# Substitutions in a minibinder against a SUF system NifU family protein

## The starting design

The starting design is a helical minibinder of 64 residues, set against a bacterial SUF system NifU family Fe-S cluster assembly protein. All structures and binding effects described here are computed predictions rather than measurements.

Target sequence: MSNEAIYKGVILDHARHPRNRGTIENPDFEAAAYNPLCGDELVLQLRLQEDLIEDCRTTVRGCSVCQASASMMSEEVRGKSMGHASALSKVFQNGLLDQDSEDNGELENLLPLMNLKSHKSRLKCIALAWYAFDECAEKYHQPKTEPPTSS

Starting binder sequence: HLSELEIDEAVFELVLDFELKADGKMAEFARYLGGDFRNFYELVDWLLENPEKLEKAREWLRQQ

The predicted pose of the binder on its target:
């Protein structure tokens, strides 16, 4: 069985059996992301214990790739600090856009998604959940800082 | 004939194959199948309601 067939099987499993689907009653952070061209929508909710991601839930209306990416993202960030998960998100998204991205071994569980990067029309579907995560991470890193009213 | 679970599995596999191989060809695919779907959500629903079309859909995808 080729690596491509194995990776496709992982994508199908996550699309059909999404992990961490649902909502959090009192989320610490929430973000929505939309792809109007294909109709993909998702909402991400996080609950933290200090800086650790204690719970991560998604509600997704999207293509199979979007569903699988949200499921896999939720598993990868859960149990990590916001700082570590934010760094992982940046490495992953850089890898989707730049084939020279350095892989320090943290992308191993995300290789099924990285394998799809040659399908350029699917890149936004893959990234959508990670965009929502980045919004949550941005809010976390600036909880007490108001935007400057002047520069 | 396929069970409900086997039909569900076949539909998801086919839709992923379409997403990867035939992006941009939704209207052509709908015309080929005689279906009324314009996006991935409608395609999934339509195939679940028309499981007899799965073989025809797979044949089209093999040509892509």
């Amino acid at each position: 069985m080729s690596n491509e067939a194995i990776y496709k099987g992982v994508i199908l499993d996550h699309a059909r059996h999404p992990r961490n689907r649902g909502t959090i009653e009192n989320p610490d952070f929430e973000a929505a992301a939309y792809n109007p061209l294909c109709g993909d929508e998702l909402v991400l909710q996080l609950r933290l214990q200090e800086d650790l991601i204690e719970d991560c839930r998604t509600t997704v209306r999207g293509c199979s790739v979007c569903q699988a990416s949200a499921s896999m993202m939720s598993e990868e960030v859960r149990g990590k600090s916001m700082g570590h998960a934010s760094a992982l998100s940046k490495v992953f998204q850089n890898g989707l856009l730049d084939q020279d991205s350095e892989d320090n071994g943290e992308l191993e569980n995300l290789l099924p998604l990285m394998n799809l990067k040659s399908h350029k029309s699917r890149l936004k579907c893959i990234a959508l959940a990670w965009y929502a995560f980045d919004e949550c991470a941005e809010k976390y890193h600036q909880p007490k800082t108001e935007p400057p009213t002047s520069s | 004939h396929l069970s409900e679970l086997e039909i569900d599995e076949a539909v998801f596999e086919l839709v992923l194959d379409f997403e990867l191989k035939a992006d941009g060809k939704m209207a052509e695919f709908a015309r080929y199948l005689g279906g009324d779907f314009r996006n991935f959500y409608e395609l999934v629903d339509w195939l679940l309601e028309n499981p007899e079309k799965l073989e025809k859909a797979r044949e089209w995808l093999r040509q892509q």

Helix 1 supplies most of the contact. Binder Asp8, Glu9 and Phe12 gather around target Arg16, while binder Glu13 and Asp17 form salt bridges with target Lys8. Binder Leu16 rests against target Lys8, Ile11 and Leu12. Farther along, binder Glu19 hydrogen-bonds to target Ser64 and Val65, and binder Leu20 meets target Leu116 and His119.

In the following loop, binder Asp23 engages target Ser121 and Arg122. From helix 3, binder Phe40 lies against target Cys63 and Arg122, and binder Tyr41 against target Arg61.

## Leu20Lys

As a result of Leu20Lys, predicted affinity decreases. The helix 1 leucine sits against target Leu116 and His119 and hydrogen-bonds to His119 through its backbone. The lysine variant cannot be placed reliably, so its contacts are unknown, but a charge is plausibly unwelcome beside nonpolar Leu116. The starting design remains the current lead.

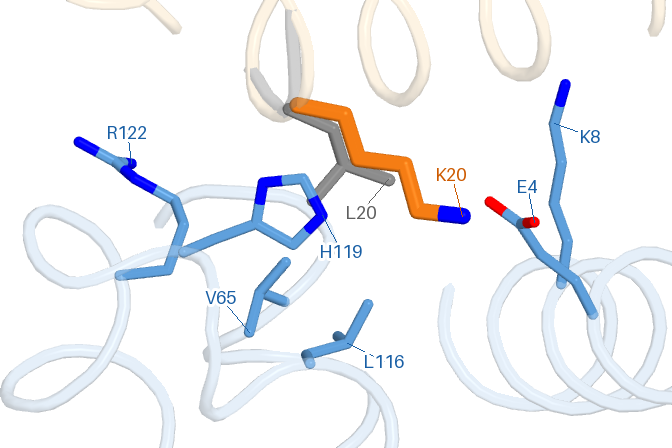
Leu20Lys is laid onto the earlier pose, with the old side chain in gray, the new one in orange and target residues, including Leu116 and His119, in blue. Here and below, any dashes link polar atoms that lie close in one sampled model; the discussion ignores those that don't recur across predictions.

## Leu20Phe

Variant Leu20Phe is predicted to be affinity-lowering. Phenylalanine keeps the position hydrophobic, yet no dependable binding arrangement emerges. Together with the lysine result, this suggests that the surface at target Leu116 and His119 suits the size and shape of leucine as well as its nonpolar character. Leu20 stays.

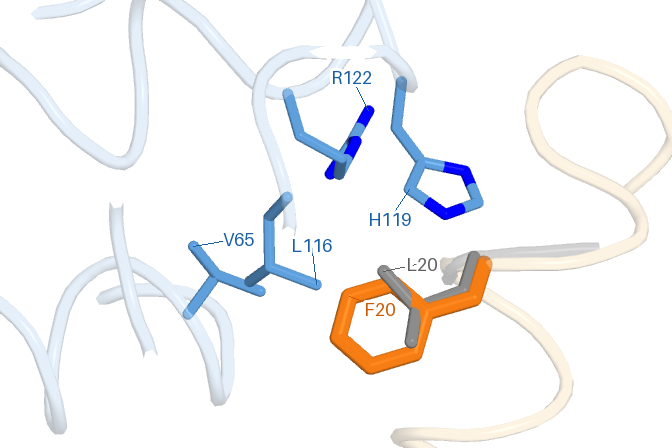
Leu20Phe is overlaid on the earlier pose near target Val65, Leu116, His119 and Arg122.

## Leu5Lys

When Leu5Lys is applied, binding should persist at about the same strength. Leu5, early in helix 1, only grazes target Arg16, and the lysine makes no lasting contact with the target. There is little packing to lose, and the flexible side chain can probably keep its charge away from the arginine. The current lead is unchanged.

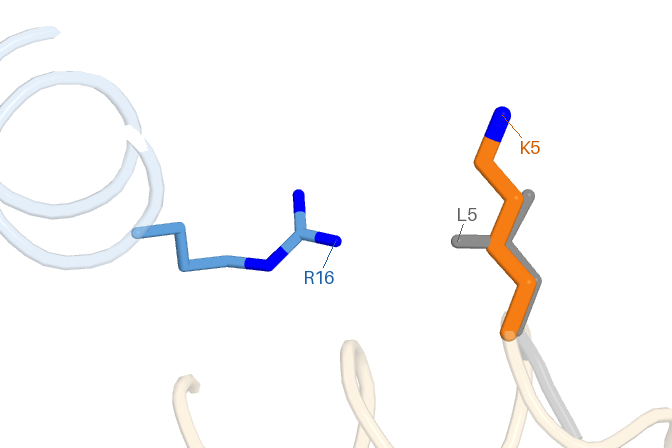
Leu5Lys is shown with target Arg16.

## Leu5Asp

Following Leu5Asp, predicted affinity increases relative to the current lead. Where leucine hardly reaches target Arg16, aspartate forms a salt bridge and a backbone hydrogen bond with it. Binder Phe12 also gains packing against target Ala15, while binder Glu9 loses its salt bridge to Arg16. Since lysine brings no benefit here, the complementary charge is the likely advantage. This variant becomes the current lead.

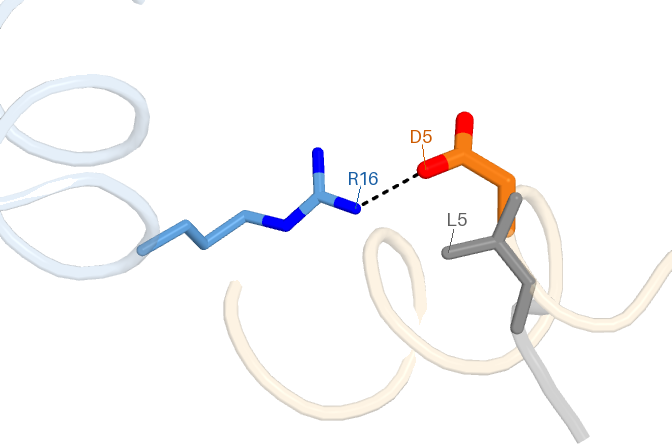
Leu5Asp is shown with target Arg16.

## Leu16Phe

With Leu16Phe, modelled affinity holds. In the current lead, this helix 1 leucine touches target Lys8 and Ile11, and the ring extends that reach to Leu12, Val65 and Leu116. Binder Glu13, Phe40 and Tyr41 gain contacts too. However, hydrogen bonds disappear between binder Glu19 and the target Val65 backbone, and between binder Asp23 and target Ser121. The gains and losses may cancel, and Leu16 is retained.

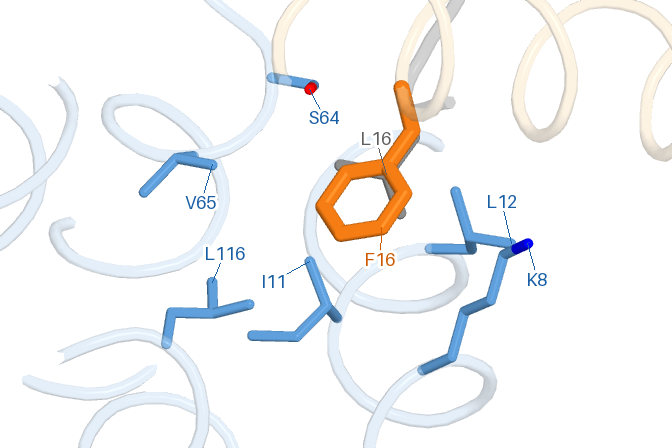
Leu16Phe appears among target Lys8, Ile11, Leu12, Val65 and Leu116.

## Asn39Arg

Variant Asn39Arg is predicted to be affinity-enhancing. The asparagine, in the loop before helix 3, has no stable partner on the target, whereas arginine lies against target Gly39. No salt bridge appears, so the benefit may come from the longer side chain reaching the backbone that glycine leaves accessible. Asn39Arg joins Leu5Asp in the current lead.

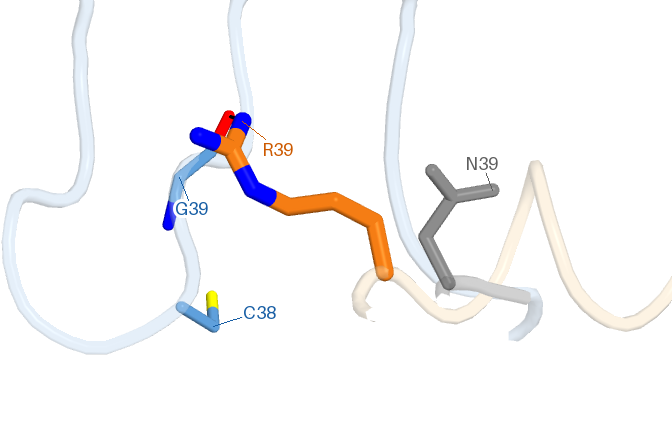
Binder substitution Asn39Arg is shown with target Cys38 and Gly39.

## Asp8Trp

When Asp8Trp is applied, binding should weaken sharply. Asp8 forms a salt bridge from helix 1 to target Arg16, and with tryptophan the binder's position becomes uncertain. Losing the charge pair and introducing a bulky ring could each contribute, and this variant does not separate the two. Asp8 stays.

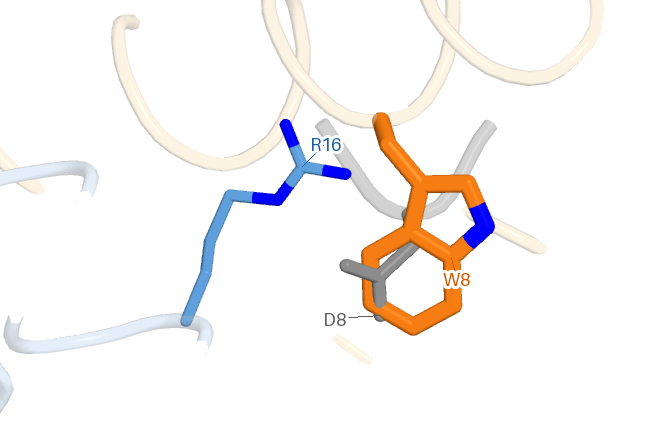
Asp8Trp is shown with target Arg16.

## Val15Asn

Following Val15Asn, computed affinity falls below that of the current lead. The helix 1 valine only brushes target Ser64, while asparagine hydrogen-bonds to it. Binder Glu19 gains a salt bridge with target Arg122, but binder Arg39 loses its contact with target Gly39. The new polar contacts may not repay that loss and the cost of shedding water, and asparagine is also a poor helix former. The substitution is dropped.

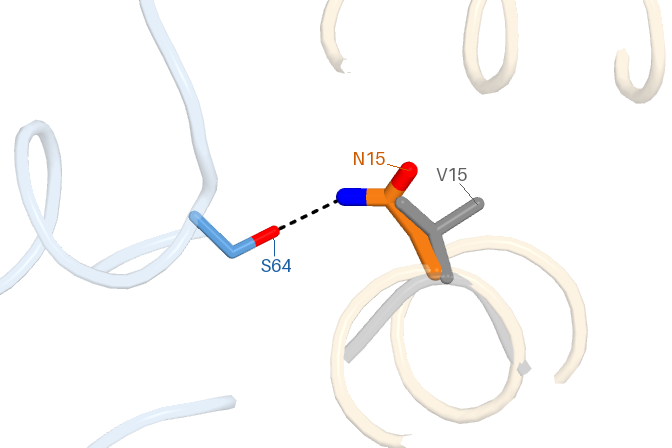
Val15Asn is shown beside target Ser64.

## Phe40Ser

As a result of Phe40Ser, predicted affinity increases. The helix 3 ring touches target Cys63 and Arg122, and serine keeps only the Cys63 contact. Binder Glu19 now packs against Arg122 and makes a backbone hydrogen bond to it, while binder Leu20 gives up a contact with that arginine. Removing the ring may let Arg122 settle more favorably against helix 1. Phe40Ser is carried forward with Leu5Asp/Asn39Arg.

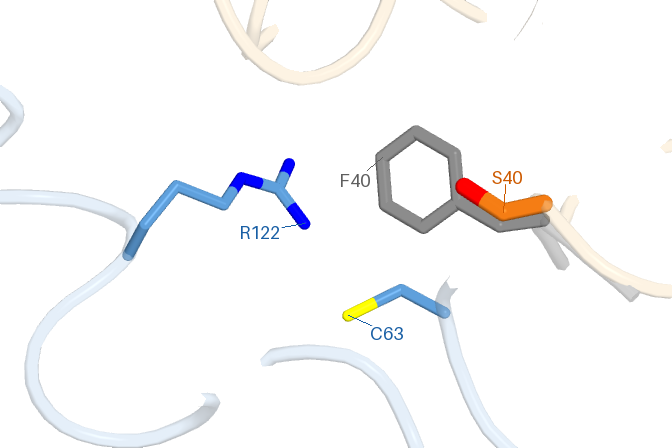
Phe40Ser is shown with target Cys63 and Arg122.

## Tyr41Glu

Variant Tyr41Glu is modelled as affinity-preserving. Like the helix 3 tyrosine, glutamate rests against target Arg61 and Gly62, and it adds hydrogen bonds to the Gly62 backbone and to target Gln67. Meanwhile, binder Arg39 comes close to target Arg61. Repulsion between these positive charges, or the cost of desolvating glutamate, may offset the new bonds. The current lead keeps Tyr41.

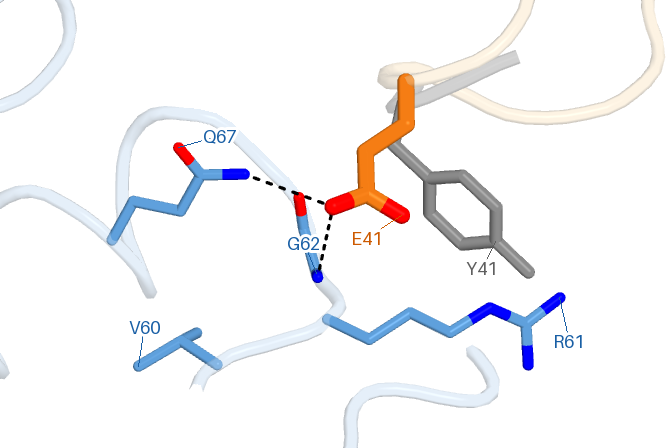
Tyr41Glu appears with target Val60, Arg61, Gly62 and Gln67.

## Leu16Val

With Leu16Val in place, binding is expected to weaken. Leucine spans target Lys8, Ile11 and Leu12 in the current lead, but the shorter valine reaches only Leu12. Given that phenylalanine is tolerated, the position appears to need enough nonpolar bulk to cover this face of the target helix. Leu16 stays.

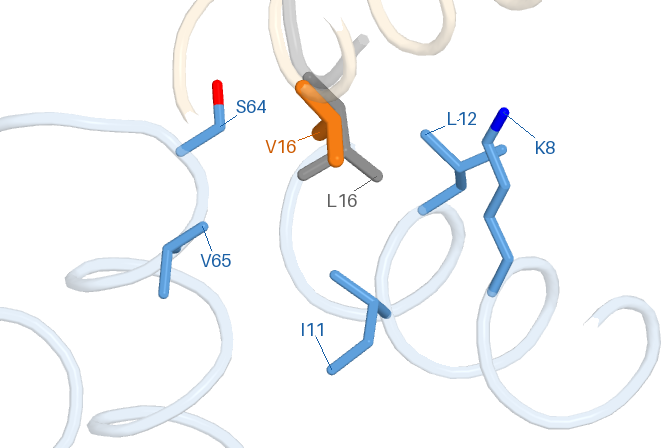
Leu16Val is shown with target Lys8, Ile11, Leu12, Ser64 and Val65.

## Glu9Tyr

Following Glu9Tyr, predicted affinity is maintained at about the level of the current lead. On helix 1, Glu9 leans on target Arg16, and tyrosine keeps that contact while adding target Leu12. The glutamate no longer forms a salt bridge in this background, which may explain why its charge is dispensable. The extra packing brings no clear gain, and the substitution is not kept.

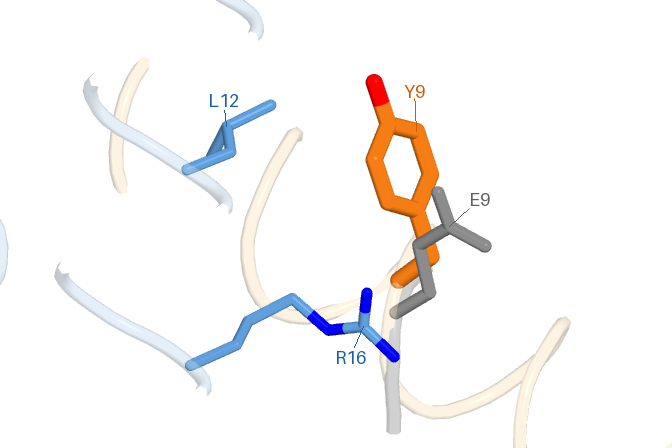
Glu9Tyr is shown with target Leu12 and Arg16.

## Leu16Lys

As a result of Leu16Lys, modelled affinity drops steeply. The leucine's packing against target Lys8, Ile11 and Leu12 is lost, and the binder adopts a different pose in which lysine merely skims target Leu37. A positive charge on a hydrophobic patch, close to target Lys8, probably makes the original arrangement too costly. The current lead stands.

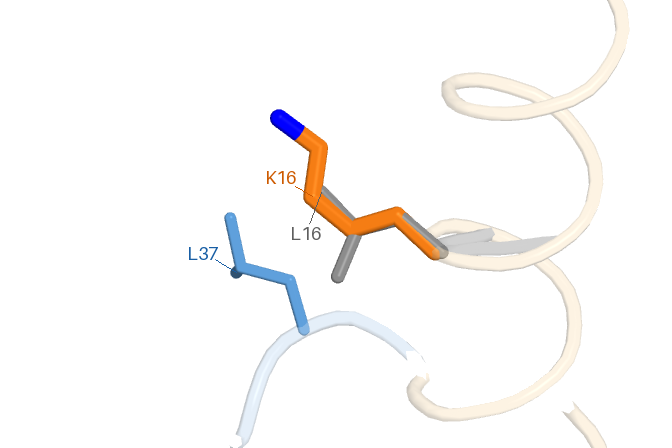
Leu16Lys is shown near target Leu37, with the old binder laid onto the new pose.

## Phe12Glu

Variant Phe12Glu is predicted to be strongly affinity-lowering. The helix 1 ring covers target Ala15 and Arg16, whereas glutamate touches only Arg16 and forms no salt bridge with it. That modest change in contacts does not fully explain so large a loss. Replacing a broad nonpolar surface with a partly buried charge may account for the rest. Phe12 is retained.

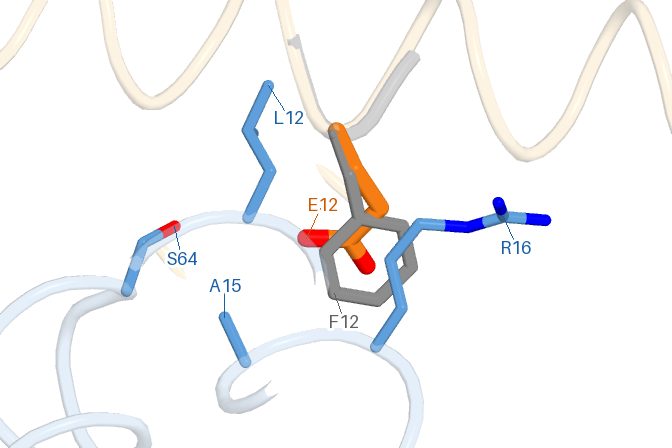
Phe12Glu appears with target Leu12, Ala15, Arg16 and Ser64.

## Tyr41Phe

When Tyr41Phe is applied, binding should remain essentially unchanged. Both rings lie against target Arg61 and Gly62, so the hydroxyl seems to add little. Glutamate performs similarly, which suggests that this packing does not even require an aromatic side chain. The current lead keeps its tyrosine.

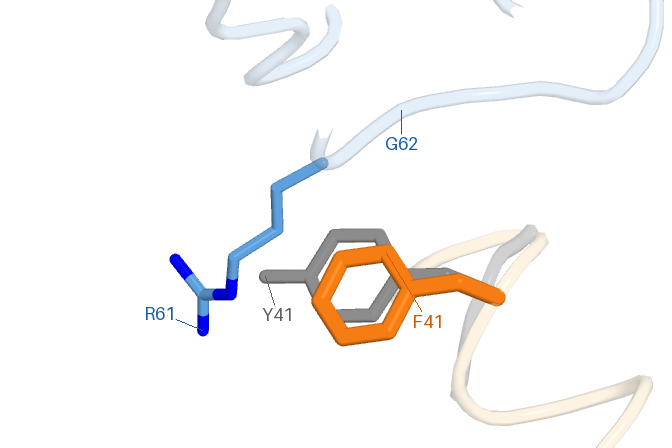
Tyr41Phe is shown with target Arg61 and Gly62.

## Glu19Arg

Following Glu19Arg, computed affinity falls far below that of the current lead. From helix 1, Glu19 nestles against target Cys63, Ser64 and Arg122. It hydrogen-bonds to the Ser64 side chain and the target backbone at Ser64 and Val65, and its own backbone bonds to Arg122. The arginine variant yields no trustworthy pose. A carboxylate can accept hydrogen bonds from backbone amides, while arginine cannot fill that role and may also be repelled by Arg122. Glu19 stays.

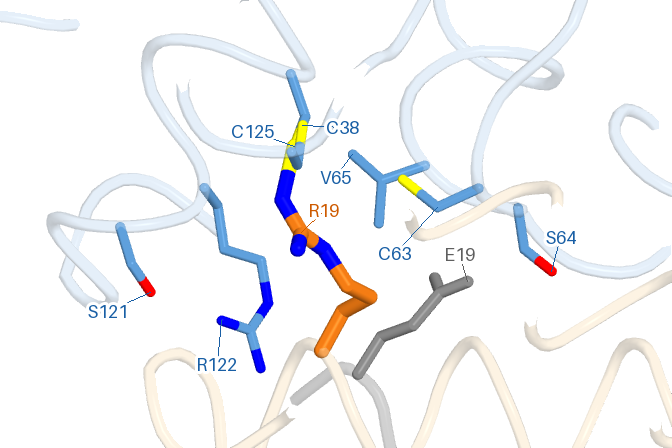
Glu19Arg is shown with target residues including Cys63, Ser64, Val65 and Arg122.

## Leu5Asp/Asn39Arg/Phe40Ser

The best design in the series carries Leu5Asp/Asn39Arg/Phe40Ser. Its predicted binding is far better than that of the starting design, and its interface is modelled with confidence. In this final model, binder Arg39 hydrogen-bonds to the backbone of target Gly39.

Final binder sequence: HLSEDEIDEAVFELVLDFELKADGKMAEFARYLGGDFRRSYELVDWLLENPEKLEKAREWLRQQ

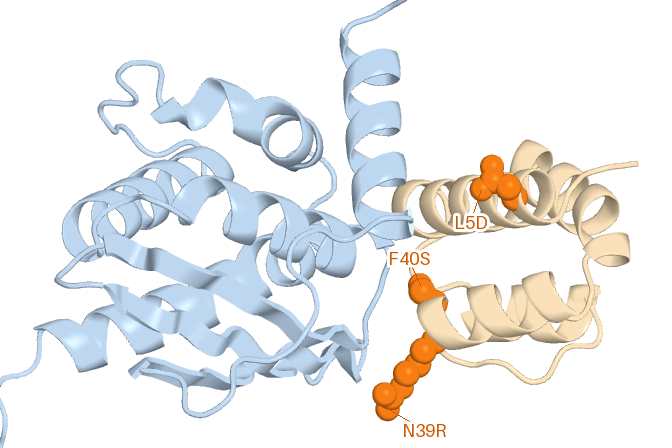
The final complex shows the target in pale blue and the binder in pale orange, with the Leu5Asp/Asn39Arg/Phe40Ser side chains as orange spheres.

## What this target wants from a binder

The predictions favor a helix with a nonpolar face bordered by acidic residues. Binder Phe12, Leu16 and Leu20 form that face. Position 12 does much better with its ring than with glutamate, position 16 accepts leucine or phenylalanine but suffers with valine or lysine, and position 20 prefers leucine to both alternatives tried.

Among the polar contacts, the models favor glutamate at binder position 19 for the target backbone at Ser64 and Val65, and aspartates at binder positions 5 and 8 for target Arg16. Binder Asp17 and Asp23 pair with target Lys8 and Arg122 respectively, though no variant tests them. Around the start of helix 3, the preference is for a long-reaching arginine at position 39 and a small serine at 40, while binder positions 9 and 41 tolerate the substitutions tried.

The predictions argue against putting charge on the nonpolar face, shortening Leu16, or trading Asp8 or Glu19 for a bulky side chain with no negative charge. They also give no automatic reward for extra contacts: a new hydrogen bond from asparagine at binder position 15 comes with weaker predicted binding.